# A nanobody against an archaeal PUA-like domain

The starting design was a nanobody modelled with all three CDR loops against the RNA-binding PUA-like domain of an archaeal rRNA small subunit methyltransferase F.

Target sequence: MENLKFLNKKESERILDLIKEQFGIKKLELDYGILMNREGKIFLISRDVNKIDLSKLRINELGLYVARLDKEIRLTIEGSQLFGIYATKNVYEIDKEKVFPWLNGNDITCDKEFNGFVIIKNKDDFLGTGKFKEGKILNYIPKERRIK

Starting nanobody: DVQLVESGGGLVNPGGSLRLSCAASGRTFRYSTMGWFRQAPGKEREFVVAIKFLGSTQDAVSLEGRFTISRDNAKNTVYLQINSLRPEDTAVYYCASDRHGLRRRPPSESYYDYWGQGTLVTVSS

Computed backbone of the complex, before any changes:
Amino acid sequence: MENLKFLNKKESERILDLIKEQFGIKKLELDYGILMNREGKIFLISRDVNKIDLSKLRINELGLYVARLDKEIRLTIEGSQLFGIYATKNVYEIDKEKVFPWLNGNDITCDKEFNGFVIIKNKDDFLGTGKFKEGKILNYIPKERRIK
Amino acid sequence: DVQLVESGGGLVNPGGSLRLSCAASGRTFRYSTMGWFRQAPGKEREFVVAIKFLGSTQDAVSLEGRFTISRDNAKNTVYLQINSLRPEDTAVYYCASDRHGLRRRPPSESYYDYWGQGTLVTVSS
């Protein structure tokens, strides 16, 4: 069983600030608690446990996995769906024809410059993140989440 | 591109109960804050209750806990249970969606992007 730690106010603000800085998010104040494990996986949880609808949450999970902190902050697919609508930078829109290859694990060649992790989207569909390097966005979709 | 369709309204006696449903279509339901509002004849639309995507709720204090919201993500449906109905609860009840589910917001209709057509609840006097 992994050890999950509830982050205090300062720790939570630091995590949020990393996300906000990376993706140009302004004026976002979370109304959720943050859990983090030893591997740097970051989960959102409801602050109001008395009102949690168990049919809406997985019983063996206390929250939703949205990000991972290694040396840098990286969003999961779900994290990109939640935070992406607030993002103003490091977001790359791909054509419909590139969605399947991306979800299958392919990198993207792009002519735009980005810094670090980039949210990938098609219209209102947020598709996870990749890392920009030398004209490419390297695919960071976990192997087990890729469509085959 | 969200559509919201309310159902379950009707005529009820004072002291009765009623359950309203709101079926959502489209991709934004899962991570949205869902809310119920109501508009009585000749009045402005007012906030009733909302539920965030991880299940926490906020209700209007003046309604004394008689209104309970729940959501079923598998069915893309939100419910409003209304208990101890009073004649002043007569109103058109609207389901609404705020796609910005991460934000802390006051209970204001201006933050909701999508609205249903409403369902009428009439409580006999």
């Amino acid at each position: 069983m992994e050890n999950l730690k509830f982050l205090n106010k300062k720790e939570s603000e630091r995590i949020l600030d990393l996300i906000k800085e990376q993706f140009g998010i302004k004026k976002l104040e979370l109304d959720y608690g943050i859990l983090m494990n030893r591997e740097g996986k970051i989960f959102l949880i409801s602050r109001d446990v008395n009102k949690i609808d168990l049919s809406k949450l997985r019983i063996n999970e206390l929250g939703l996995y949205v990000a991972r902190l290694d040396k840098e902050i990286r969003l999961t697919i779900e994290g990109s769906q939640l935070f992406g609508i607030y993002a103003t930078k490091n977001v790359y829109e791909i054509d419909k024809e590139k969605v399947f290859p991306w979800l299958n694990g392919n990198d993207i060649t792009c002519d735009k410059e980005f810094n670090g992790f980039v949210i990938i989207k098609n219209k209102d569909d947020f598709l996870g993140t990749g890392k920009f390097k030398e004209g490419k966005i390297l695919n960071y979709i976990p192997k087990e989440r890729r469509i085959k | 591109d969200v559509q919201l369709v309310e159902s379950g309204g009707g005529l009820v006696n004072p002291g009765g109960s009623l359950r309203l449903s709101c079926a959502a279509s489209g991709r934004t339901f899962r991570y949205s804050t869902m809310g119920w509002f109501r508009q009585a004849p000749g009045k402005e639309r007012e906030f009733v209750v909302a539920i965030k995507f991880l299940g926490s709720t906020q209700d209007a204090v003046s309604l004394e806990g008689r209104f309970t919201i729940s959501r079923d993500n598998a069915k893309n449906t939100v419910y409003l249970q209304i208990n101890s109905l009073r004649p002043e609860d007569t109103a058109v009840y609207y389901c609404a969606s705020d796609r910005h589910g991460l934000r802390r917001r006051p209970p204001s209709e201006s933050y909701y992007d999508y609205w249903g057509q409403g369902t009428l609840v009439t409580v006999s006097s």

Residues are numbered sequentially along each chain, without an antibody numbering scheme. All structures and shifts in binding described here were computed, and none was checked by experiment.

The binder's Leu102, in CDR3, sat among target Leu28, Leu30, Tyr32, Leu82, Phe83 and Tyr86. CDR2 lay against target Tyr32, and CDR1 reached target Leu64 and Gln81. Around this greasy centre, binder Arg27, Arg99, Lys52 and Arg104 formed salt bridges with target aspartates.

## The surface around target Tyr32 and Leu82

Trial 1 combined Y31F and G101S. Binder Tyr31 had rested on target Leu64, Gln81 and Leu82, hydrogen bonding to Gln81, while Gly101 made a backbone hydrogen bond with target Tyr32. The pair was predicted to stabilize the complex and became the best design so far. Phe31 gave up the hydrogen bond but kept its neighbours and added target Glu78; Ser101 retained the Tyr32 bond. The hydroxyl at 31 seemed dispensable, though neither replacement could be credited alone.

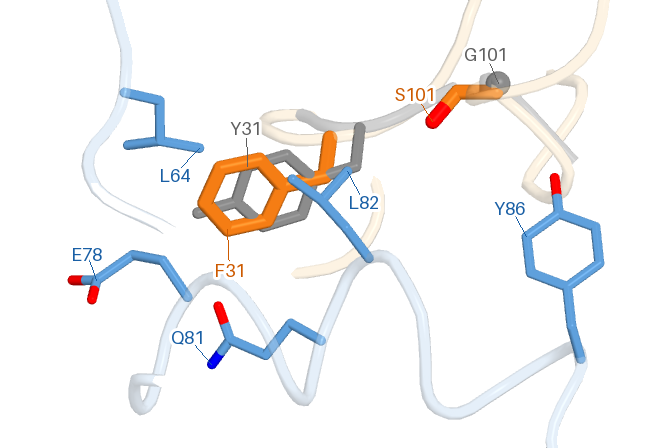
Y31F and G101S near target Leu64, Glu78, Gln81, Leu82 and Tyr86, with old side chains gray, new ones orange and target residues blue. Dashes in these pictures mark polar contacts in a single prediction; the discussion ignores those that don't recur across predictions.

Trial 2 made L54Y and R103M. Leu54 had contacted target Tyr32, Leu44 and Ile45; Arg103 had leaned on target Tyr86 and bonded to the Lys27 backbone. The prediction was that this was harmful. Tyr54 hydrogen bonded to the target backbone from Leu62 to Leu64 but left Tyr32 and Leu44. Met103 touched target Leu28 and Tyr86 without the Lys27 bond, and Ser101 lost its bond to Tyr32. The new contacts apparently did not repay those surrendered.

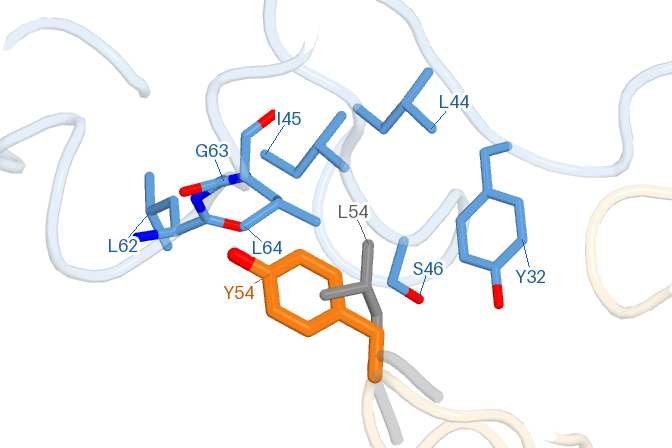
L54Y among target Tyr32, Leu44, Ile45, Leu62, Gly63 and Leu64.

In trial 3, K52E replaced a lysine that touched target Tyr32 and paired with Asp31, and L102A shortened the leucine in the hydrophobic cluster. Together they were predicted to destabilize the complex severely, and no reliable binding arrangement emerged. Glutamate would face a like charge and alanine would leave a cavity, so either could have been responsible.

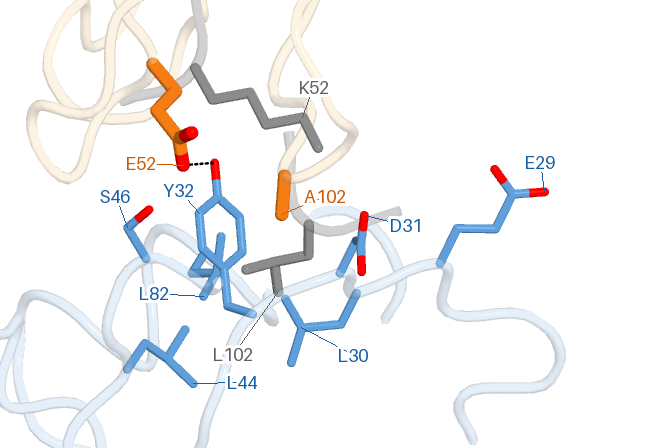
K52E and L102A with target Leu30, Asp31, Tyr32 and Leu82.

Trial 4 brought F31I to the ring lying on target Leu64, Glu78, Gln81 and Leu82, and S101Y to the serine bonded to Tyr32. This was predicted to be very harmful. Ile31 no longer reached Leu64, and Tyr101 met Leu82 but lost the Tyr32 bond. Binder His100 and Leu102 also lost interactions with target Tyr86, suggesting that the bulky tyrosine may have displaced CDR3.

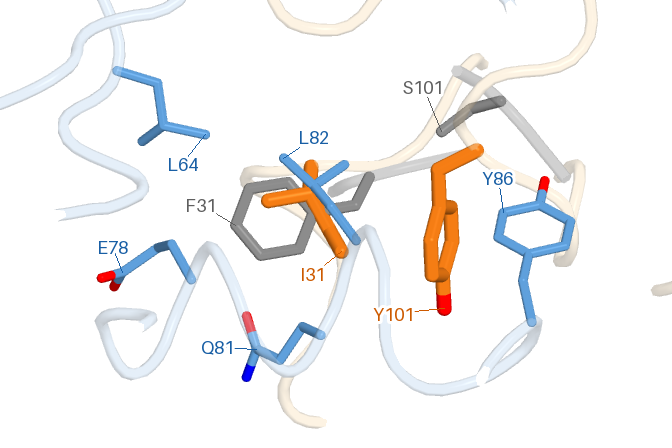
F31I and S101Y beside target Leu64, Glu78, Gln81, Leu82 and Tyr86.

## CDR2 and the flanks of CDR3

Trial 5 paired F53Y with R104H. Phe53 had sat against target Tyr32 and Leu82, and Arg104 had bridged to target Asp31, despite the nearby positive Arg47. A large destabilization was predicted, with no dependable placement of the nanobody. Possibly the added hydroxyl fitted poorly in greasy surroundings, or the shorter, mostly neutral histidine could not satisfy Asp31.

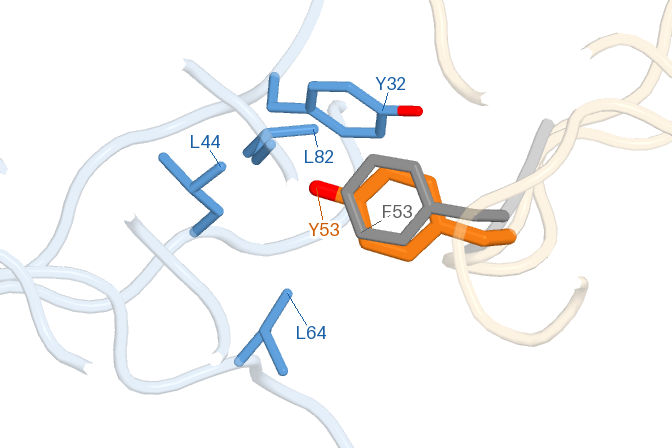
F53Y with target Tyr32, Leu44, Leu64 and Leu82.

Trial 6 changed adjacent CDR2 residues through F53K and L54F, which between them had covered target Tyr32, Leu44, Ile45 and Leu82. These replacements were predicted to be very harmful, and the model settled on no convincing complex. A charge against Leu82 would be costly, and a ring at 54 may have fitted badly, as tyrosine might have earlier.

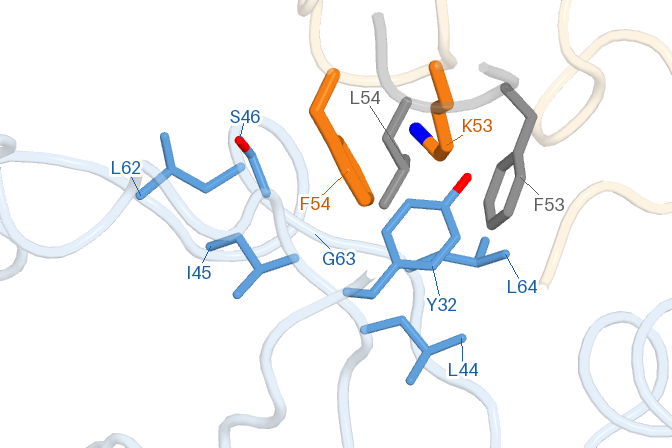
F53K and L54F near target Tyr32, Leu44, Ile45 and Leu64.

Trial 7 introduced H100T and R104L. His100 had lain along target Ile85 and Tyr86, with a backbone hydrogen bond to the latter, and Arg104 had paired with target Asp31. The complex was predicted to be greatly destabilized, and its geometry was uncertain. Threonine offers less surface than histidine and leucine cannot form a salt bridge, but their effects could not be separated.

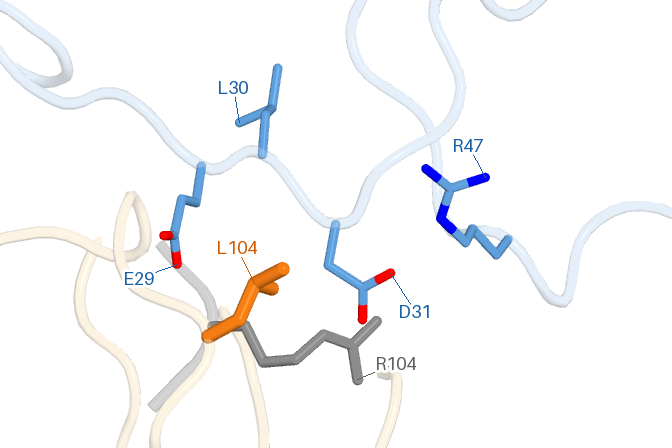
R104L near target Glu29, Leu30, Asp31 and Arg47.

## CDR1 and the acidic rim

Trial 8 tested R27E and F31M. In the best design so far, Arg27 only grazed target Asp125, while Phe31 covered target Leu64, Glu78, Gln81 and Leu82. The pair was predicted to be harmless, with no clear gain, and was not kept. Glu27 remained marginal, and Met31 reached the same neighbours as the ring, although binder Lys52 slipped off target Tyr32. Position 31 evidently did not have to be aromatic.

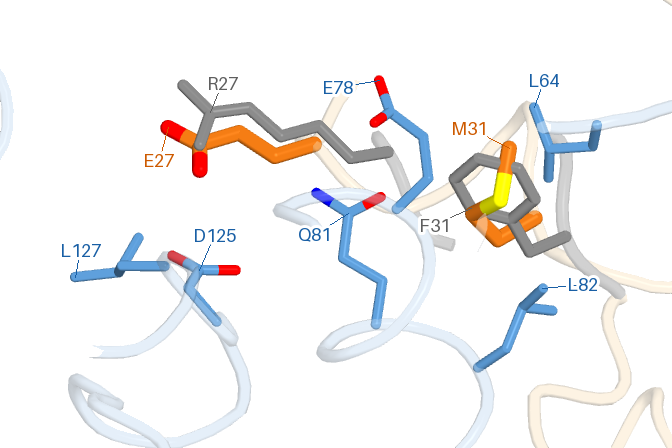
R27E and F31M with target Leu64, Glu78, Gln81, Leu82 and Asp125.

Trial 9 restored tyrosine on that same patch with F31Y, and used R104K at the arginine paired with target Asp31. Predicted stability was about unchanged, so the best design so far stood. Tyr31 matched the phenylalanine's contacts. Lys104 still touched Asp31, though without a salt bridge, and binder Arg103 left target Tyr86. A positive charge near the aspartate may have been enough.

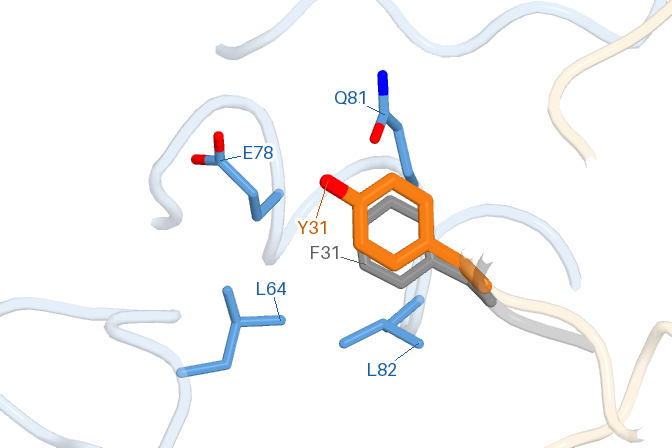
F31Y against target Leu64, Glu78, Gln81 and Leu82.

Trial 10 removed two arginines through R30G and R99A. Arg30 had only brushed target Leu64 and Glu78, whereas Arg99 had lain on target Ile85 and held Asp124 by a salt bridge and a bond to its backbone. Their removal was predicted to be very harmful. Gly30 made no lasting contact and Ala99 scarcely reached Ile85. Lost coverage at 99 was a plausible cause, though glycine could also have loosened CDR1.

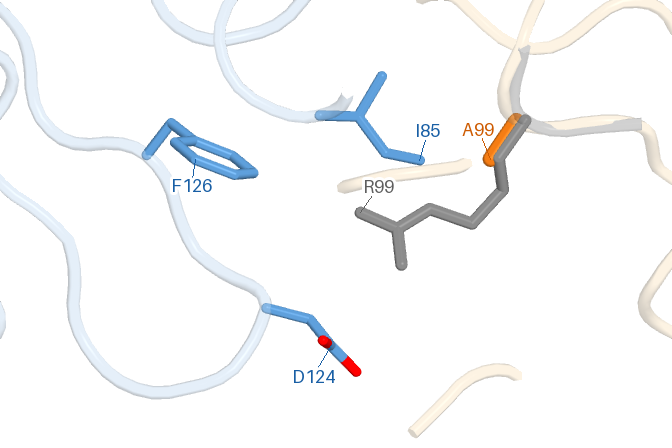
R99A beside target Ile85, Asp124 and Phe126.

## The tip of CDR3

Trial 11 joined R27H, at the fringe near target Asp125, with L102E. Besides filling the hydrophobic cluster, Leu102 had made backbone hydrogen bonds with target Asp31 and Tyr86. Severe destabilization was predicted, and no trustworthy complex formed in the model. Since position 27 had tolerated even a charge reversal, burying a carboxylate at 102 was the likelier problem.

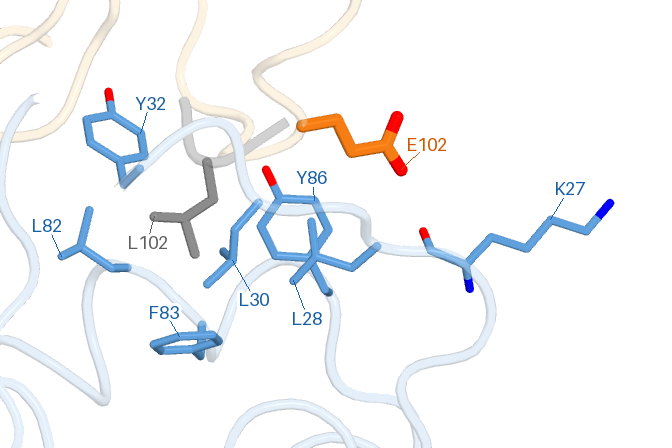
L102E, with the variant laid onto the earlier design's pose, among target Leu28, Leu30, Tyr32, Leu82, Phe83 and Tyr86.

Trial 12 applied S101P and R104L to the residues bonded to target Tyr32 and Asp31, respectively. The outcome was predicted to be very harmful. Pro101 touched target Leu82, but Leu104 had no stable partner, and the backbone bonds from His100 to target Tyr86 and from Leu102 to target Asp31 disappeared. Binder Arg27 gained a salt bridge to target Asp124, which apparently could not offset a less well anchored CDR3.

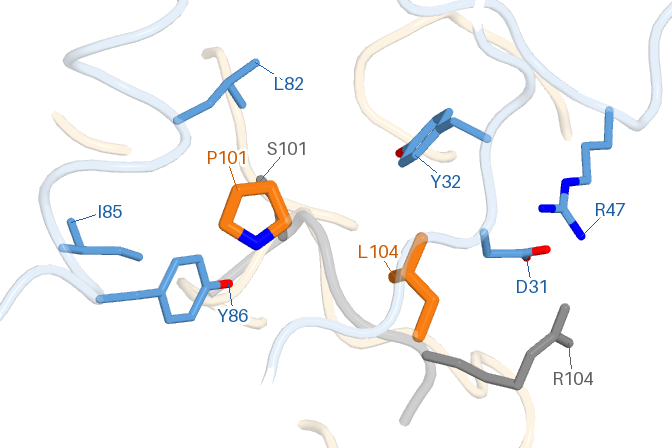
S101P and R104L with target Asp31, Tyr32, Arg47, Leu82 and Tyr86.

Trial 13 again used S101P, now with H100S at the histidine lying along target Ile85 and Tyr86. This was predicted to destabilize the complex, though less drastically. Pro101 kept the Tyr32 bond and touched target Leu82, and binder Arg30 paired with target Glu78. However, Ser100 hardly reached the helix and binder Arg99 came off Ile85, so thinner coverage there may explain the loss.

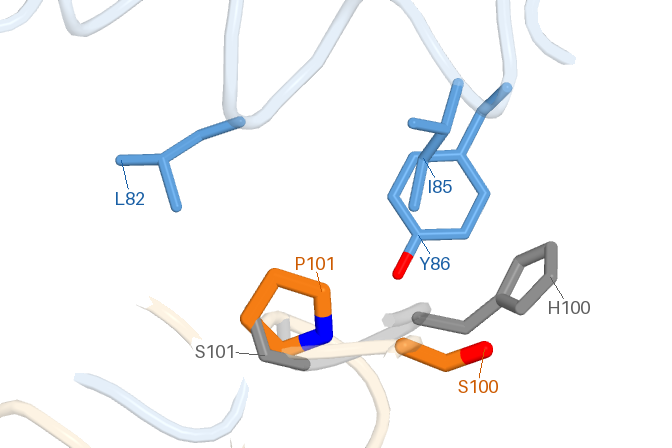
H100S and S101P beside target Leu82, Ile85 and Tyr86.

## Along the target helix from Glu78 to Tyr86

Trial 14 combined F53V and R99W. Phe53 had contacted target Tyr32 and Leu82; Arg99 had touched target Ile85 and formed polar bonds with Asp124. The pair was predicted to be helpful and was carried forward as the best design so far. Val53 stayed on Leu82 and gained a backbone hydrogen bond with Tyr32, while binder Lys52 and Ser101 lost their Tyr32 interactions. Trp99 lay against Ile85 and Asp124 without a salt bridge. Broad coverage may have mattered more than charge at 99, but neither replacement was tested alone.

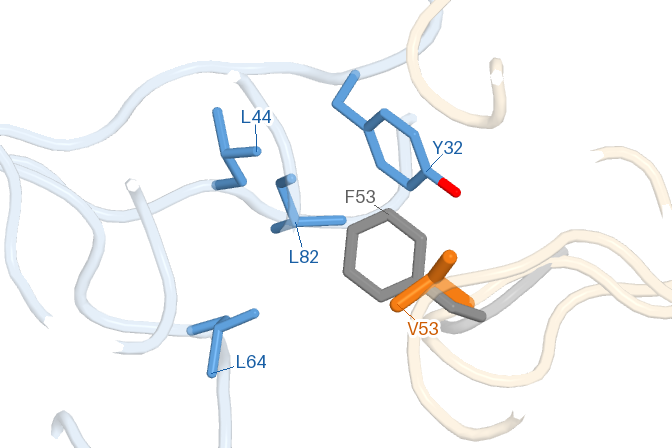
F53V with target Tyr32, Leu44, Leu64 and Leu82.

Trial 15 made F31Y and R104L on this new background. Phe31 still covered the patch around target Leu64, and Arg104 contacted target Glu29 and bridged to Asp31. A large loss of stability was predicted, and the nanobody shifted. Tyr31 lost Leu64, while Leu104 kept its neighbours and a backbone bond to Glu29, but no salt bridge. Tyrosine had been tolerated earlier, so suspicion fell on the lost charge.

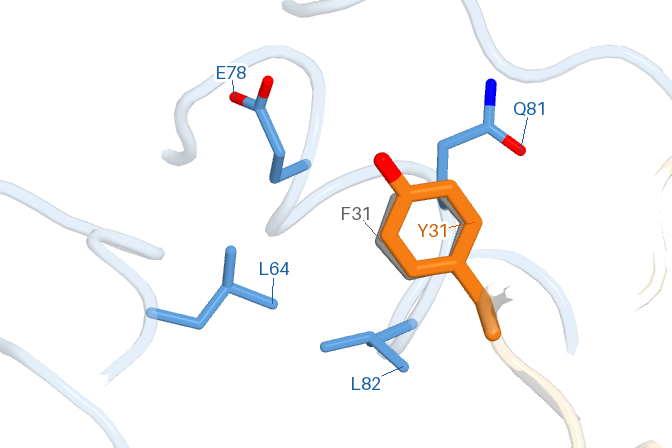
F31Y near target Leu64, Glu78, Gln81 and Leu82.

Trial 16 used S101N and L102V. Ser101 now made a backbone hydrogen bond with target Tyr86, and Leu102 remained in the hydrophobic cluster. The replacements were predicted to be very harmful, leaving the binding mode unresolved. Valine, shorter and branched near the backbone, probably underfilled the pocket, and asparagine may have crowded the loop.

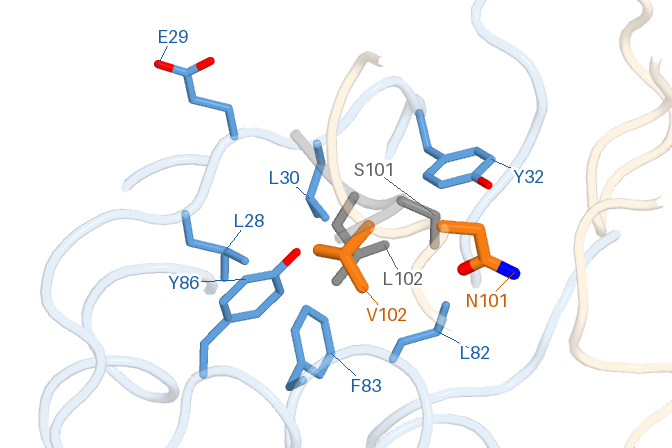
S101N and L102V among target Leu28, Leu30, Tyr32, Leu82, Phe83 and Tyr86.

Trial 17 put F31T at the ring over target Leu64 and Gln81, and L102F in the same hydrophobic cluster as before. This was predicted to destabilize the complex greatly. Thr31 hydrogen bonded to Gln81 but lost Leu64. Phe102, despite its size, lost target Leu28 and Phe83, and binder Val53, His100 and Arg104 each lost a backbone bond. Small gains by Arg27 and Leu54 did not compensate, perhaps because the ring could not seat as leucine had.

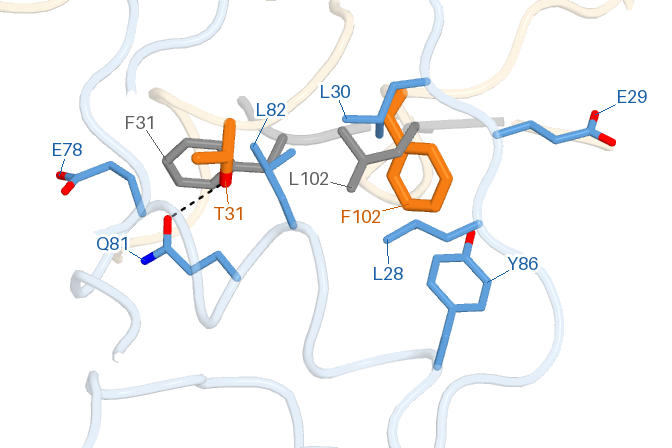
F31T and L102F with target Leu28, Leu30, Glu78, Gln81, Leu82 and Tyr86.

## The whole interface

The best design overall came from trial 14 and carried Y31F, F53V, R99W and G101S. It was predicted to bind better than the start, with moderate confidence in the modelled interface.

Final nanobody: DVQLVESGGGLVNPGGSLRLSCAASGRTFRFSTMGWFRQAPGKEREFVVAIKVLGSTQDAVSLEGRFTISRDNAKNTVYLQINSLRPEDTAVYYCASDWHSLRRRPPSESYYDYWGQGTLVTVSS

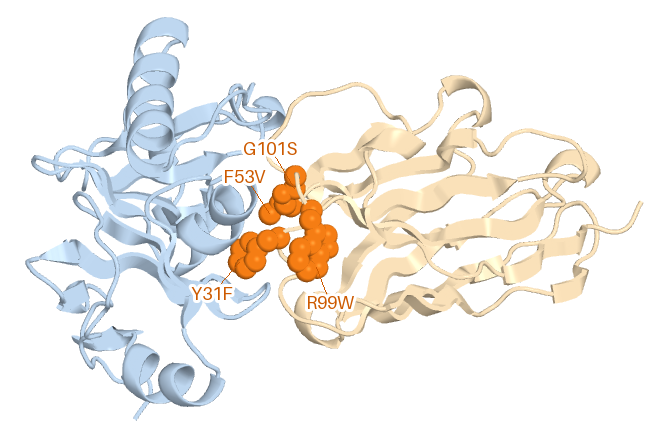
The final complex, with the target pale blue, the binder pale orange and side chains that differ from the start as orange spheres.

## What this target wants

Because replacements came in pairs, preferences at single positions remain inferences. The predictions favored leucine at binder position 102, filling the pocket lined by target Leu28, Leu30, Tyr32, Leu82, Phe83 and Tyr86; smaller, aromatic and acidic substitutes all appeared in much poorer designs. They also favored a small residue, serine, at 101, histidine at 100 along target Ile85 and Tyr86, and a large side chain such as tryptophan at 99.

Position 31 suited a side chain long enough to reach target Leu64: phenylalanine, methionine or tyrosine, rather than isoleucine or threonine. In CDR2, the predictions favored nonpolar valine at 53 and leucine at 54, with no support for rings at 54. At the rim, they favored positive residues at 52 and 104 facing target Asp31, and arginine at 103, while position 27 was more forgiving. The main things to avoid were charge in the greasy centre, bulk or proline at 101, and loss of the positive charge at 104.